# An antibody Fv against a glutaredoxin domain-containing protein

## The starting interface

The starting design is an antibody Fv that sits against a glutaredoxin domain-containing protein from Rhodosorus marinus, mainly through its heavy-chain loops. All structures and binding changes described here come from a computational model's assessment of each variant, and none is measured.

Target sequence: MARQVERKDEESIEEWIERVVKENAVVVYSKTYCPYCTMAKNEISAVRDVAGFKGAVIFEIDRMRDGNRIQQALAKKTGRRTVPNVFVNGKSVGGGDDVVRLSRTHKLSPMIRDAVSAVSVSA

Starting design: VH: QVQLVQSGAEVKKPGSSVKVSCKASGGNFSRYPISWVRQAPGQGLEWMGRIFPMYSTTNYAQKFQGRVTITADKSTSTAYMELSSLRSEDTAVYYCARQTYDREYEFLAIDYWGQGTLVTVSS VL: DIQMTQSPSSVSASVGDRVTITCRASQGISNGLAWYQQTPGKAPKLLIYAASVLHSGVPSRFSGSGSGTDFTLTISSLQPEDFATYYCQQLYGTTSTFGPGTKVDIK

Co-folded model of the target and the binder:
């Protein structure tokens, strides 16, 4: 089942964020040049032991017209005003340091497994 | 206090290769990209590529793609740049430089430079 | 790779002069631009990053402005130690690029 990750014409940025993080197991709001974003993306892509996980949905907001507005909306929603902003199972797990810590403490894969299951049930 | 110390000057023949080392101290080596930049006598700065040591991911300038290999050894906090098929036009000072990321402004900069390594290519 | 140009290629100026150097990117780079100063025989020195943020320890006579494709470095009152070559660098793309440089010489 292909899900539209792009913002729909009628969606506010806030509505779009709420929909995308709910509909997808892992979502990363990122900037292409940010090393903490690289850390988050690489740790998530290294998760290979979760059946049905096809990788994070990644938004490179430095390359998007509305990037600043998206970042402002994320700050309002999560209290985090910087990238990366990482969501697993619809919940903010923080930034790059947080994802690395979850990976190194062996918590990332179980969290992604739960997220994949939750998305499959909702679909 | 970050320091980058490079290997010494080299004289090379056309067609050979050179490998310049860059040992970092005073920082978290794995978390910061290391760039390589060269400058031919009387010429401008030329960015060659970078490595993010944590994941060994590289980016190369198009001009050097296929001739340059940048590597890192996290256990010794040392980056390496190897340039193959040397020509007289490759005579230059080669710098390693650490990219710093300002988390508040979310921007990269190069704020720590090695001392430079003169590579002379002559027959 | 994103191409960078600088203007002028060189300028002759006197102590106390206002010097303006421009840098243009071949595509939009937001504020992903840094300025460097280099004196002969030495490694470059960071002056400005994020187009306009003054690096620690850099005198306030240096300032940067611009976003998108057009950027400016200004030295409000040139000092003897400012005779050097100045480079812009884009750090927005997956690869990076320096401008060709602007040499500031004493008149």
């Amino acid at each position: 089942m292909a899900r539209q990750v792009e913002r729909k014409d009628e969606e506010s940025i806030e509505e779009w964020i709420e929909r995308v993080v709910k509909e997808n197991a892992v979502v990363v709001y990122s900037k292409t040049y940010c090393p903490y974003c690289t850390m988050a993306k690489n740790e998530i892509s290294a998760v290979r032991d979760v059946a049905g996980f096809k990788g994070a949905v990644i938004f490179e907001i430095d390359r998007m017209r509305d990037g600043n507005r998206i970042q402002q909306a994320l700050a309002k929603k999560t209290g985090r005003r910087t990238v990366p902003n990482v969501f697993v199972n619809g919940k903010s797990v923080g930034g790059g340091d947080d994802v690395v810590r979850l990976s190194r403490t062996h918590k990332l894969s179980p969290m992604i497994r739960d997220a994949v299951s939750a998305v499959s049930v909702s679909a | 206090q970050v320091q980058l110390v490079q290997s010494g000057a080299e004289v090379k023949k056309p067609g050979s290769s050179v490998k310049v080392s860059c040992k970092a101290s005073g920082g978290n080596f794995s978390r910061y990209p290391i760039s390589w930049v060269r400058q031919a006598p009387g010429q401008g700065l030329e960015w060659m590529g970078r490595i993010f040591p944590m994941y060994s991911t590289t980016n190369y300038a198009q001009k050097f793609q296929g001739r340059v290999t940048i590597t890192a050894d996290k256990s010794t906090s040392t980056a390496y740049m190897e340039l193959s098929s040397l020509r007289s036009e490759d005579t230059a000072v080669y710098y390693c430089a650490r990219q710093t990321y300002d988390r508040e402004y979310e921007f990269l900069a190069i704020d720590y430079w090695g001392q430079g390594t003169l590579v002379t290519v002559s027959s | 790779d994103i191409q960078m140009t600088q203007s002028p290629s060189s300028v002759s100026a006197s102590v106390g002069d206002r010097v303006t150097i421009t840098c243009r990117a071949s595509q939009g780079i937001s504020n992903g631009l840094a300025w460097y100063q280099q004196t002969p025989g030495k490694a470059p020195k960071l002056l400005i990053y994020a187009a306009s943020v003054l690096h620690s320890g850099v005198p306030s006579r240096f300032s940067g402005s611009g976003s998108g494709t057009d950027f400016t470095l200004t030295i409000s009152s040139l000092q003897p130690e400012d005779f050097a070559t100045y480079y812009c660098q884009q750090l927005y793309g997956t690869t990076s690029t320096f401008g060709p440089g602007t040499k500031v010489d004493i008149k």

Numbering is sequential along each chain, without an antibody scheme, and binder residues are marked heavy or light.

In CDR-H2, heavy F52, M54 and Y55 lie along the target's helical stretch from P35 to E43. In CDR-H3, heavy Y101 covers target Y33 through Y36, heavy L108 rests on target Y33, and heavy E106 pairs with target K31. Heavy R31 and R103 form salt bridges with target D97, while light Y92 meets target D62 and R63.

## The edges of CDR-H2 and CDR-L1

Round 1 makes the swap heavy T57V, at a threonine that only grazes target N42. The variant is a better predicted binder and is carried forward. The valine brushes target T38 as well as N42. It has a methyl where threonine has a hydroxyl, which may suit the methyl of target T38, although so faint a contact is thin evidence.

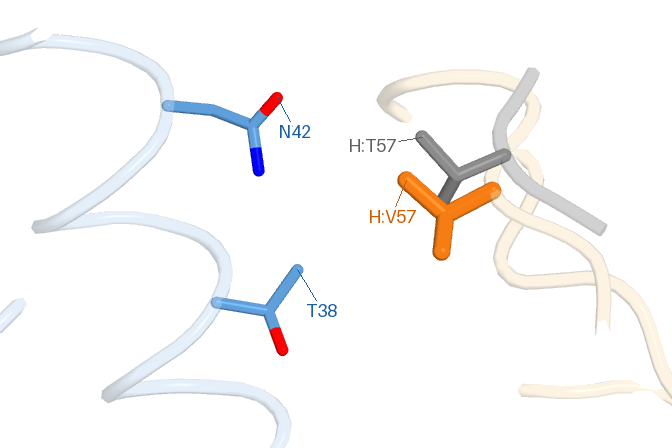
Heavy T57V beside target T38 and N42, with the old side chain in gray, the new one in orange and target residues in blue. The close-ups each come from a single predicted structure, whose polar contacts are dashed; a bond that most other predictions lack is treated as absent in the text.

Round 2 tries light N31Y in CDR-L1, where the asparagine has no lasting contact with the target. The modelled interaction gets far weaker, and the asparagine stays. No reliable pose emerges, so it is only a guess that the large ring crowds the loop or the nearby interface.

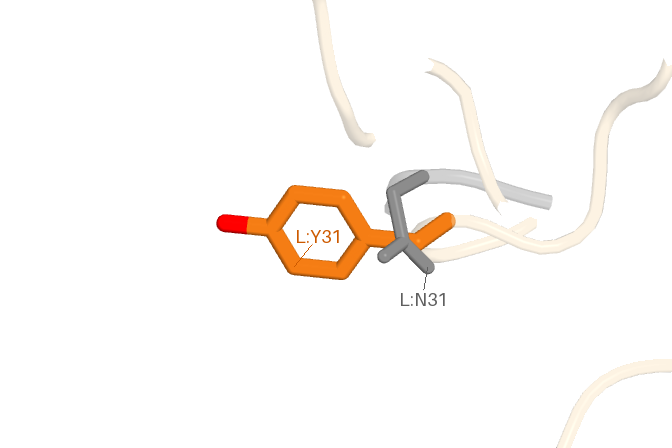
Light N31Y, with no target residue close enough to be drawn.

## CDR-H3 and the polar site around target K31

Round 3 introduces heavy E106H. Besides its salt bridge to target K31, the glutamate leans on target T82 and hydrogen-bonds to target Q71, to the backbone of target V83 and, through its own backbone, to target Y33. The swap is expected to hurt badly and is dropped. The complex cannot be placed with confidence, plausibly because histidine lacks the negative charge that complements the lysine.

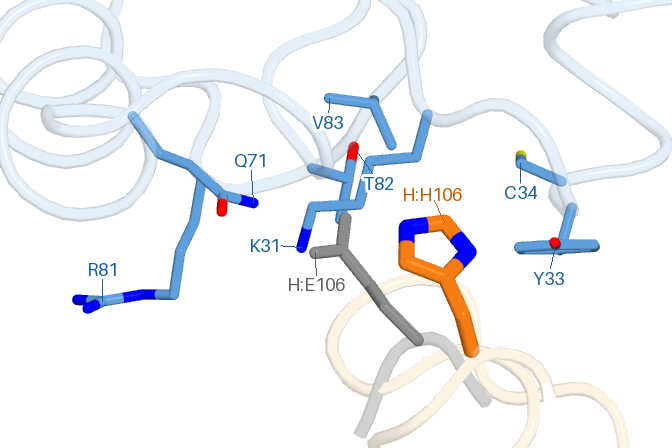
Heavy E106H among target K31, Y33, C34, Q71, R81, T82 and V83.

In round 4, heavy E106V replaces the same glutamate and its polar network with a small hydrophobic side chain. This is a much poorer predicted binder, again without a trustworthy pose, and the glutamate remains. Taken together, the histidine and valine results suggest that the site needs a carboxylate able to reach target K31 and accept hydrogen bonds.

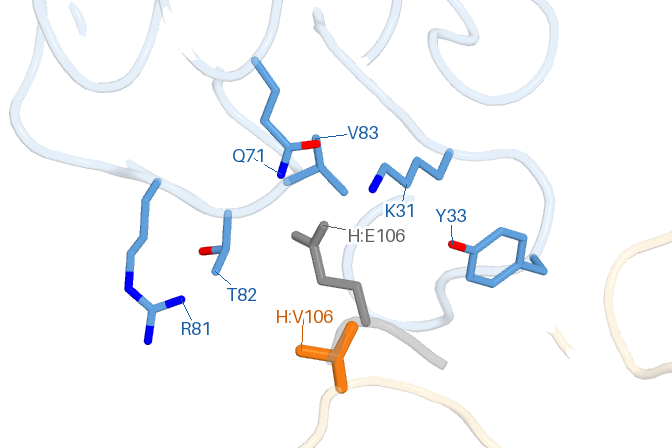
Heavy E106V laid onto the earlier design's pose, with target K31, Y33, Q71, R81, T82 and V83.

## The light-chain loops

Round 5 makes light L91R in CDR-L3, where the leucine only skims target Y33. The modelled interaction gets stronger, and the swap joins heavy T57V in the best design so far. The arginine lies against target Y33 and forms no salt bridge with the target. Its length and flat guanidinium group probably let it meet a ring that leucine can hardly reach.

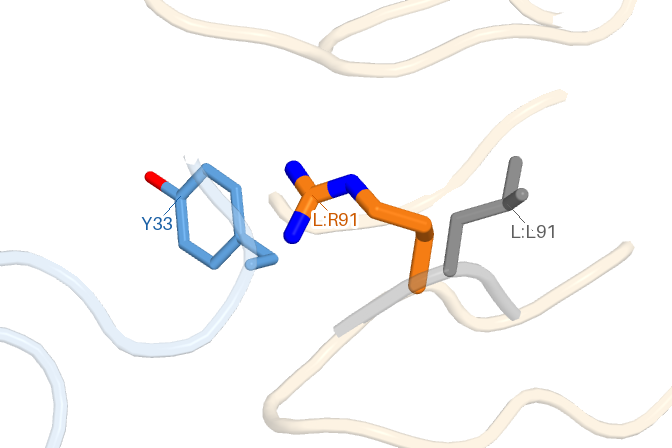
Light L91R next to target Y33.

Round 6 tests light I29E, at a CDR-L1 isoleucine with no regular target partner. The swap is expected to help and is kept. The glutamate forms a salt bridge with target R63, which apparently outweighs the nearby negative charge of target D62. Other contacts shift too: light N31 gains a hydrogen bond to target Y33, while heavy E106 and light Y92 lose theirs to the backbones of target V83 and D62, respectively.

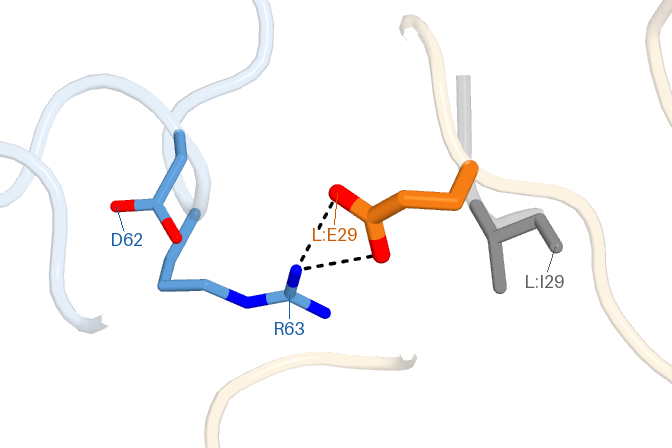
Light I29E with target D62 and R63.

In round 7, light G32L adds a side chain where glycine makes no consistent target contact. The result is a poorer predicted binder, so the glycine is retained. The leucine reaches target Y33 and heavy E106 regains its bond to target V83, but light N31 loses its hydrogen bond to target Y33. Added bulk may disturb the loop at a greater cost than the new packing repays.

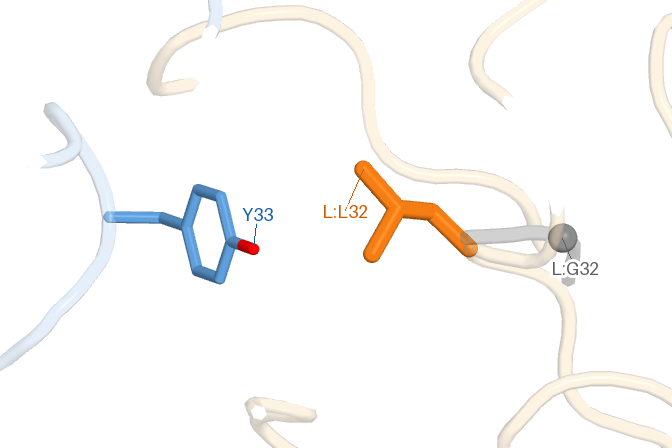
Light G32L beside target Y33.

Round 8 makes light V53T in CDR-L2, at another residue without a persistent target contact. The modelled interaction becomes much weaker, and the swap is discarded. The threonine does not engage the target either. Elsewhere, heavy Y55 stops packing against target E43 and heavy E106 recovers its bond to target V83, but these shifts do not explain so large a loss.

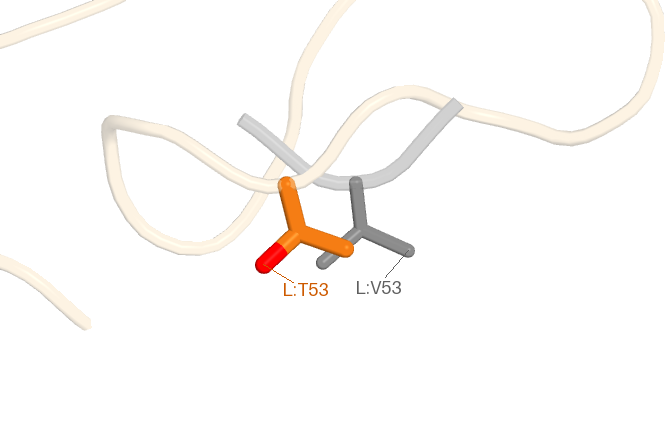
Light V53T, with no target residue near enough to be shown.

## The heavy chain around target P35 and M39

Round 9 tries heavy P33L in CDR-H1, replacing a proline that rests on target P35. Predicted binding is essentially unchanged, and the best design so far keeps its proline. The leucine holds the same contact, while heavy L108 moves from target P35 to Y33 and heavy M54 leaves target M39. Either nonpolar side chain seems adequate here.

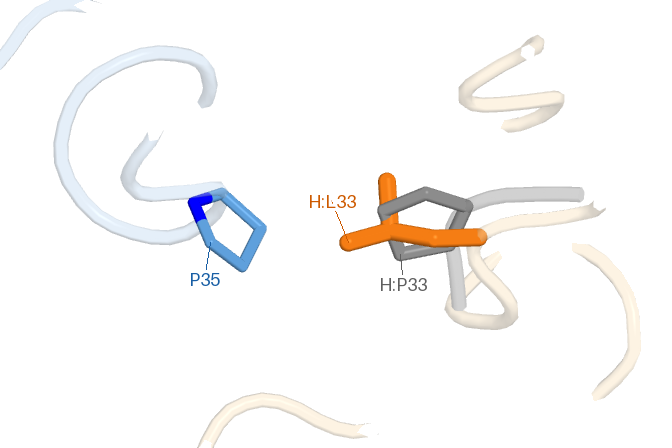
Heavy P33L with target P35.

Round 10 introduces heavy Y101R at the tyrosine spanning target Y33, C34, P35 and Y36. The variant is a far poorer predicted binder and is set aside. Its pose is too uncertain to assign contacts. A flexible, charged side chain is probably a bad substitute for a broad ring on this largely nonpolar patch.

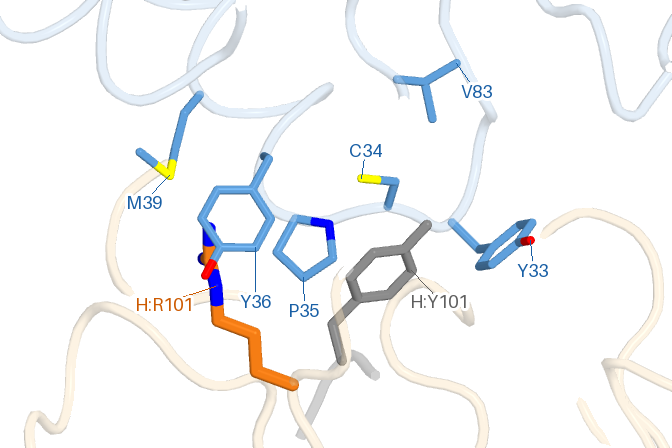
Heavy Y101R laid onto the earlier design's pose, with target Y33, C34, P35, Y36, M39 and V83.

In round 11, heavy R31I replaces an arginine that now lies against target M39 as well as pairing with target D97. This swap is expected to hurt and is not kept. The isoleucine makes only glancing contact with target P35. Shorter and uncharged, it likely suffers from giving up both the salt bridge and the packing.

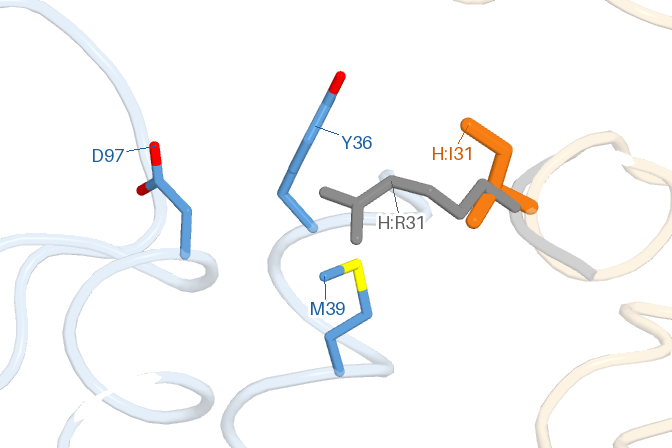
Heavy R31I with target Y36, M39 and D97.

Round 12 returns to the tyrosine over target Y33 through Y36 with heavy Y101T. The modelled interaction weakens sharply, no dependable pose is found, and the tyrosine stays. Threonine is neutral and retains a hydroxyl, so charge alone cannot account for both results at this position. The missing aromatic ring is the likelier common cause.

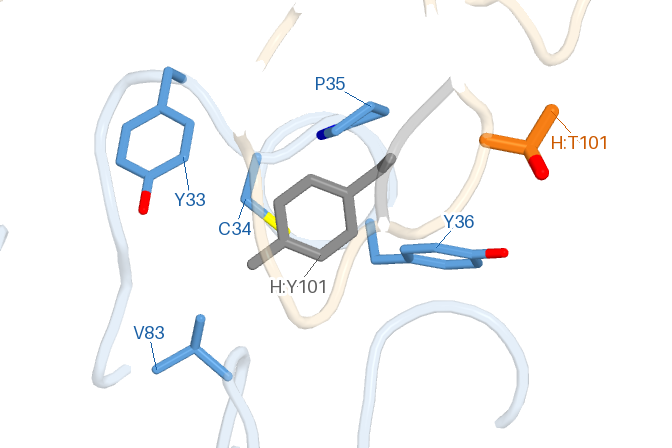
Heavy Y101T laid onto the earlier design's pose, with target Y33, C34, P35, Y36 and V83.

Round 13 makes heavy F52I, at the CDR-H2 phenylalanine that sits against target P35, T38 and M39. A much poorer predicted binder results, and the swap is rejected. The isoleucine reaches only target T38, and heavy M54 also loses target M39. Hydrophobic character seems insufficient without the breadth of the ring.

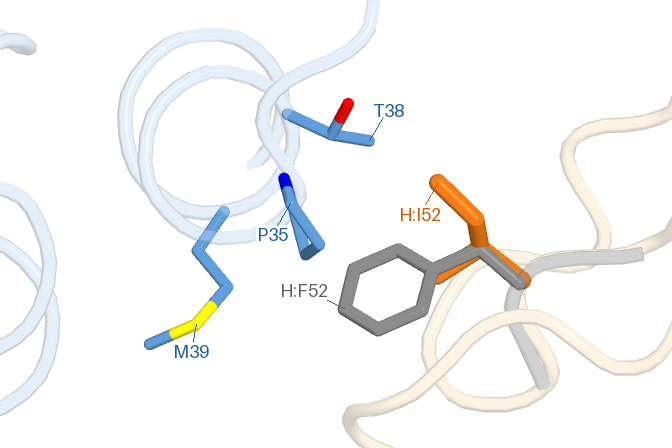
Heavy F52I with target P35, T38 and M39.

Round 14 replaces the same ring over target P35, T38 and M39 through heavy F52V. It too is expected to hurt greatly, so the phenylalanine remains. The valine holds no stable target contact. Heavy M54 and Y55 lose their packing on target M39 and E43, respectively, and heavy R31 trades its salt bridge for contact with target Y36. Heavy E106 and L108 regain their starting contacts with target V83 and Y33. Both smaller side chains suggest that the ring helps seat its neighbours on the helix.

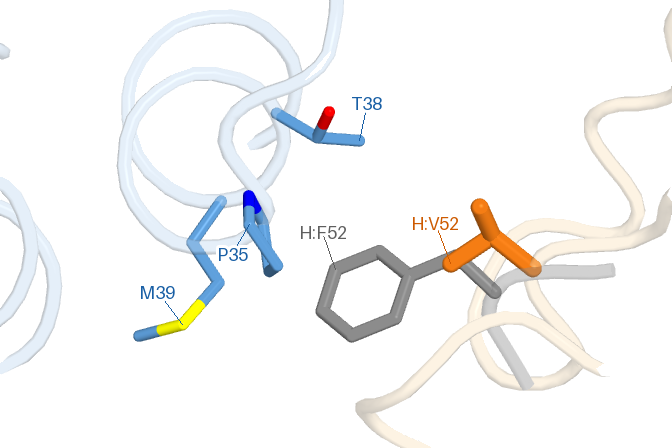
Heavy F52V with target P35, T38 and M39.

## CDR-L1 beside target D62 and R63

Round 15 tests light E29F, replacing the glutamate that pairs with target R63 close to target D62. The modelled interaction gets weaker, and the glutamate is retained. The phenylalanine finds no steady partner, although heavy E106 again bonds to the backbone of target V83. Since isoleucine and phenylalanine both trail glutamate here, the salt bridge is the probable advantage.

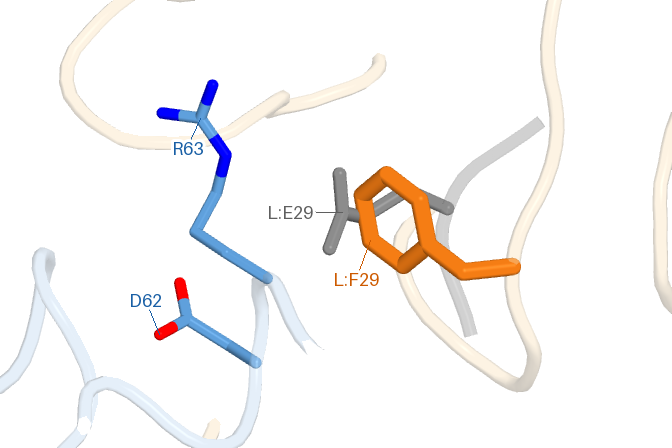
Light E29F with target D62 and R63.

## The interface as a whole

The best design overall is the one reached in round 6, carrying heavy T57V and light I29E/L91R. It is a far better predicted binder than the starting design, and its interface is modelled with confidence.

Final design: VH: QVQLVQSGAEVKKPGSSVKVSCKASGGNFSRYPISWVRQAPGQGLEWMGRIFPMYSVTNYAQKFQGRVTITADKSTSTAYMELSSLRSEDTAVYYCARQTYDREYEFLAIDYWGQGTLVTVSS VL: DIQMTQSPSSVSASVGDRVTITCRASQGESNGLAWYQQTPGKAPKLLIYAASVLHSGVPSRFSGSGSGTDFTLTISSLQPEDFATYYCQQRYGTTSTFGPGTKVDIK

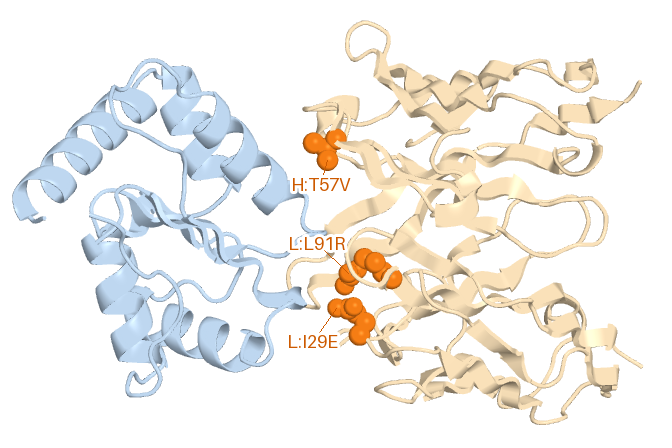
The whole final complex, with the target in pale blue, the binder in pale orange and the side chains that differ from the start as orange spheres.

Against this target, the predictions favor an aromatic centre, with heavy Y101 over target Y33 through Y36 and heavy F52 against target P35, T38 and M39. Heavy Y55 and light Y92 extend the contact surface, but no swap tests them. Around the centre, the predictions favor complementary charges: glutamate at heavy 106 for target K31, arginine at heavy 31 for target D97, and glutamate at light 29 for target R63. They also prefer valine at heavy 57 beside target T38 and arginine at light 91 against target Y33, while heavy 33 accepts proline or leucine.

The changes to avoid, by these predictions, are replacing the central rings with nonaromatic side chains, removing the paired charges, and adding bulk at light 31 or 32. Light 53 is also better left as valine than changed to threonine, a reminder that a residue without a target contact is not necessarily free to change.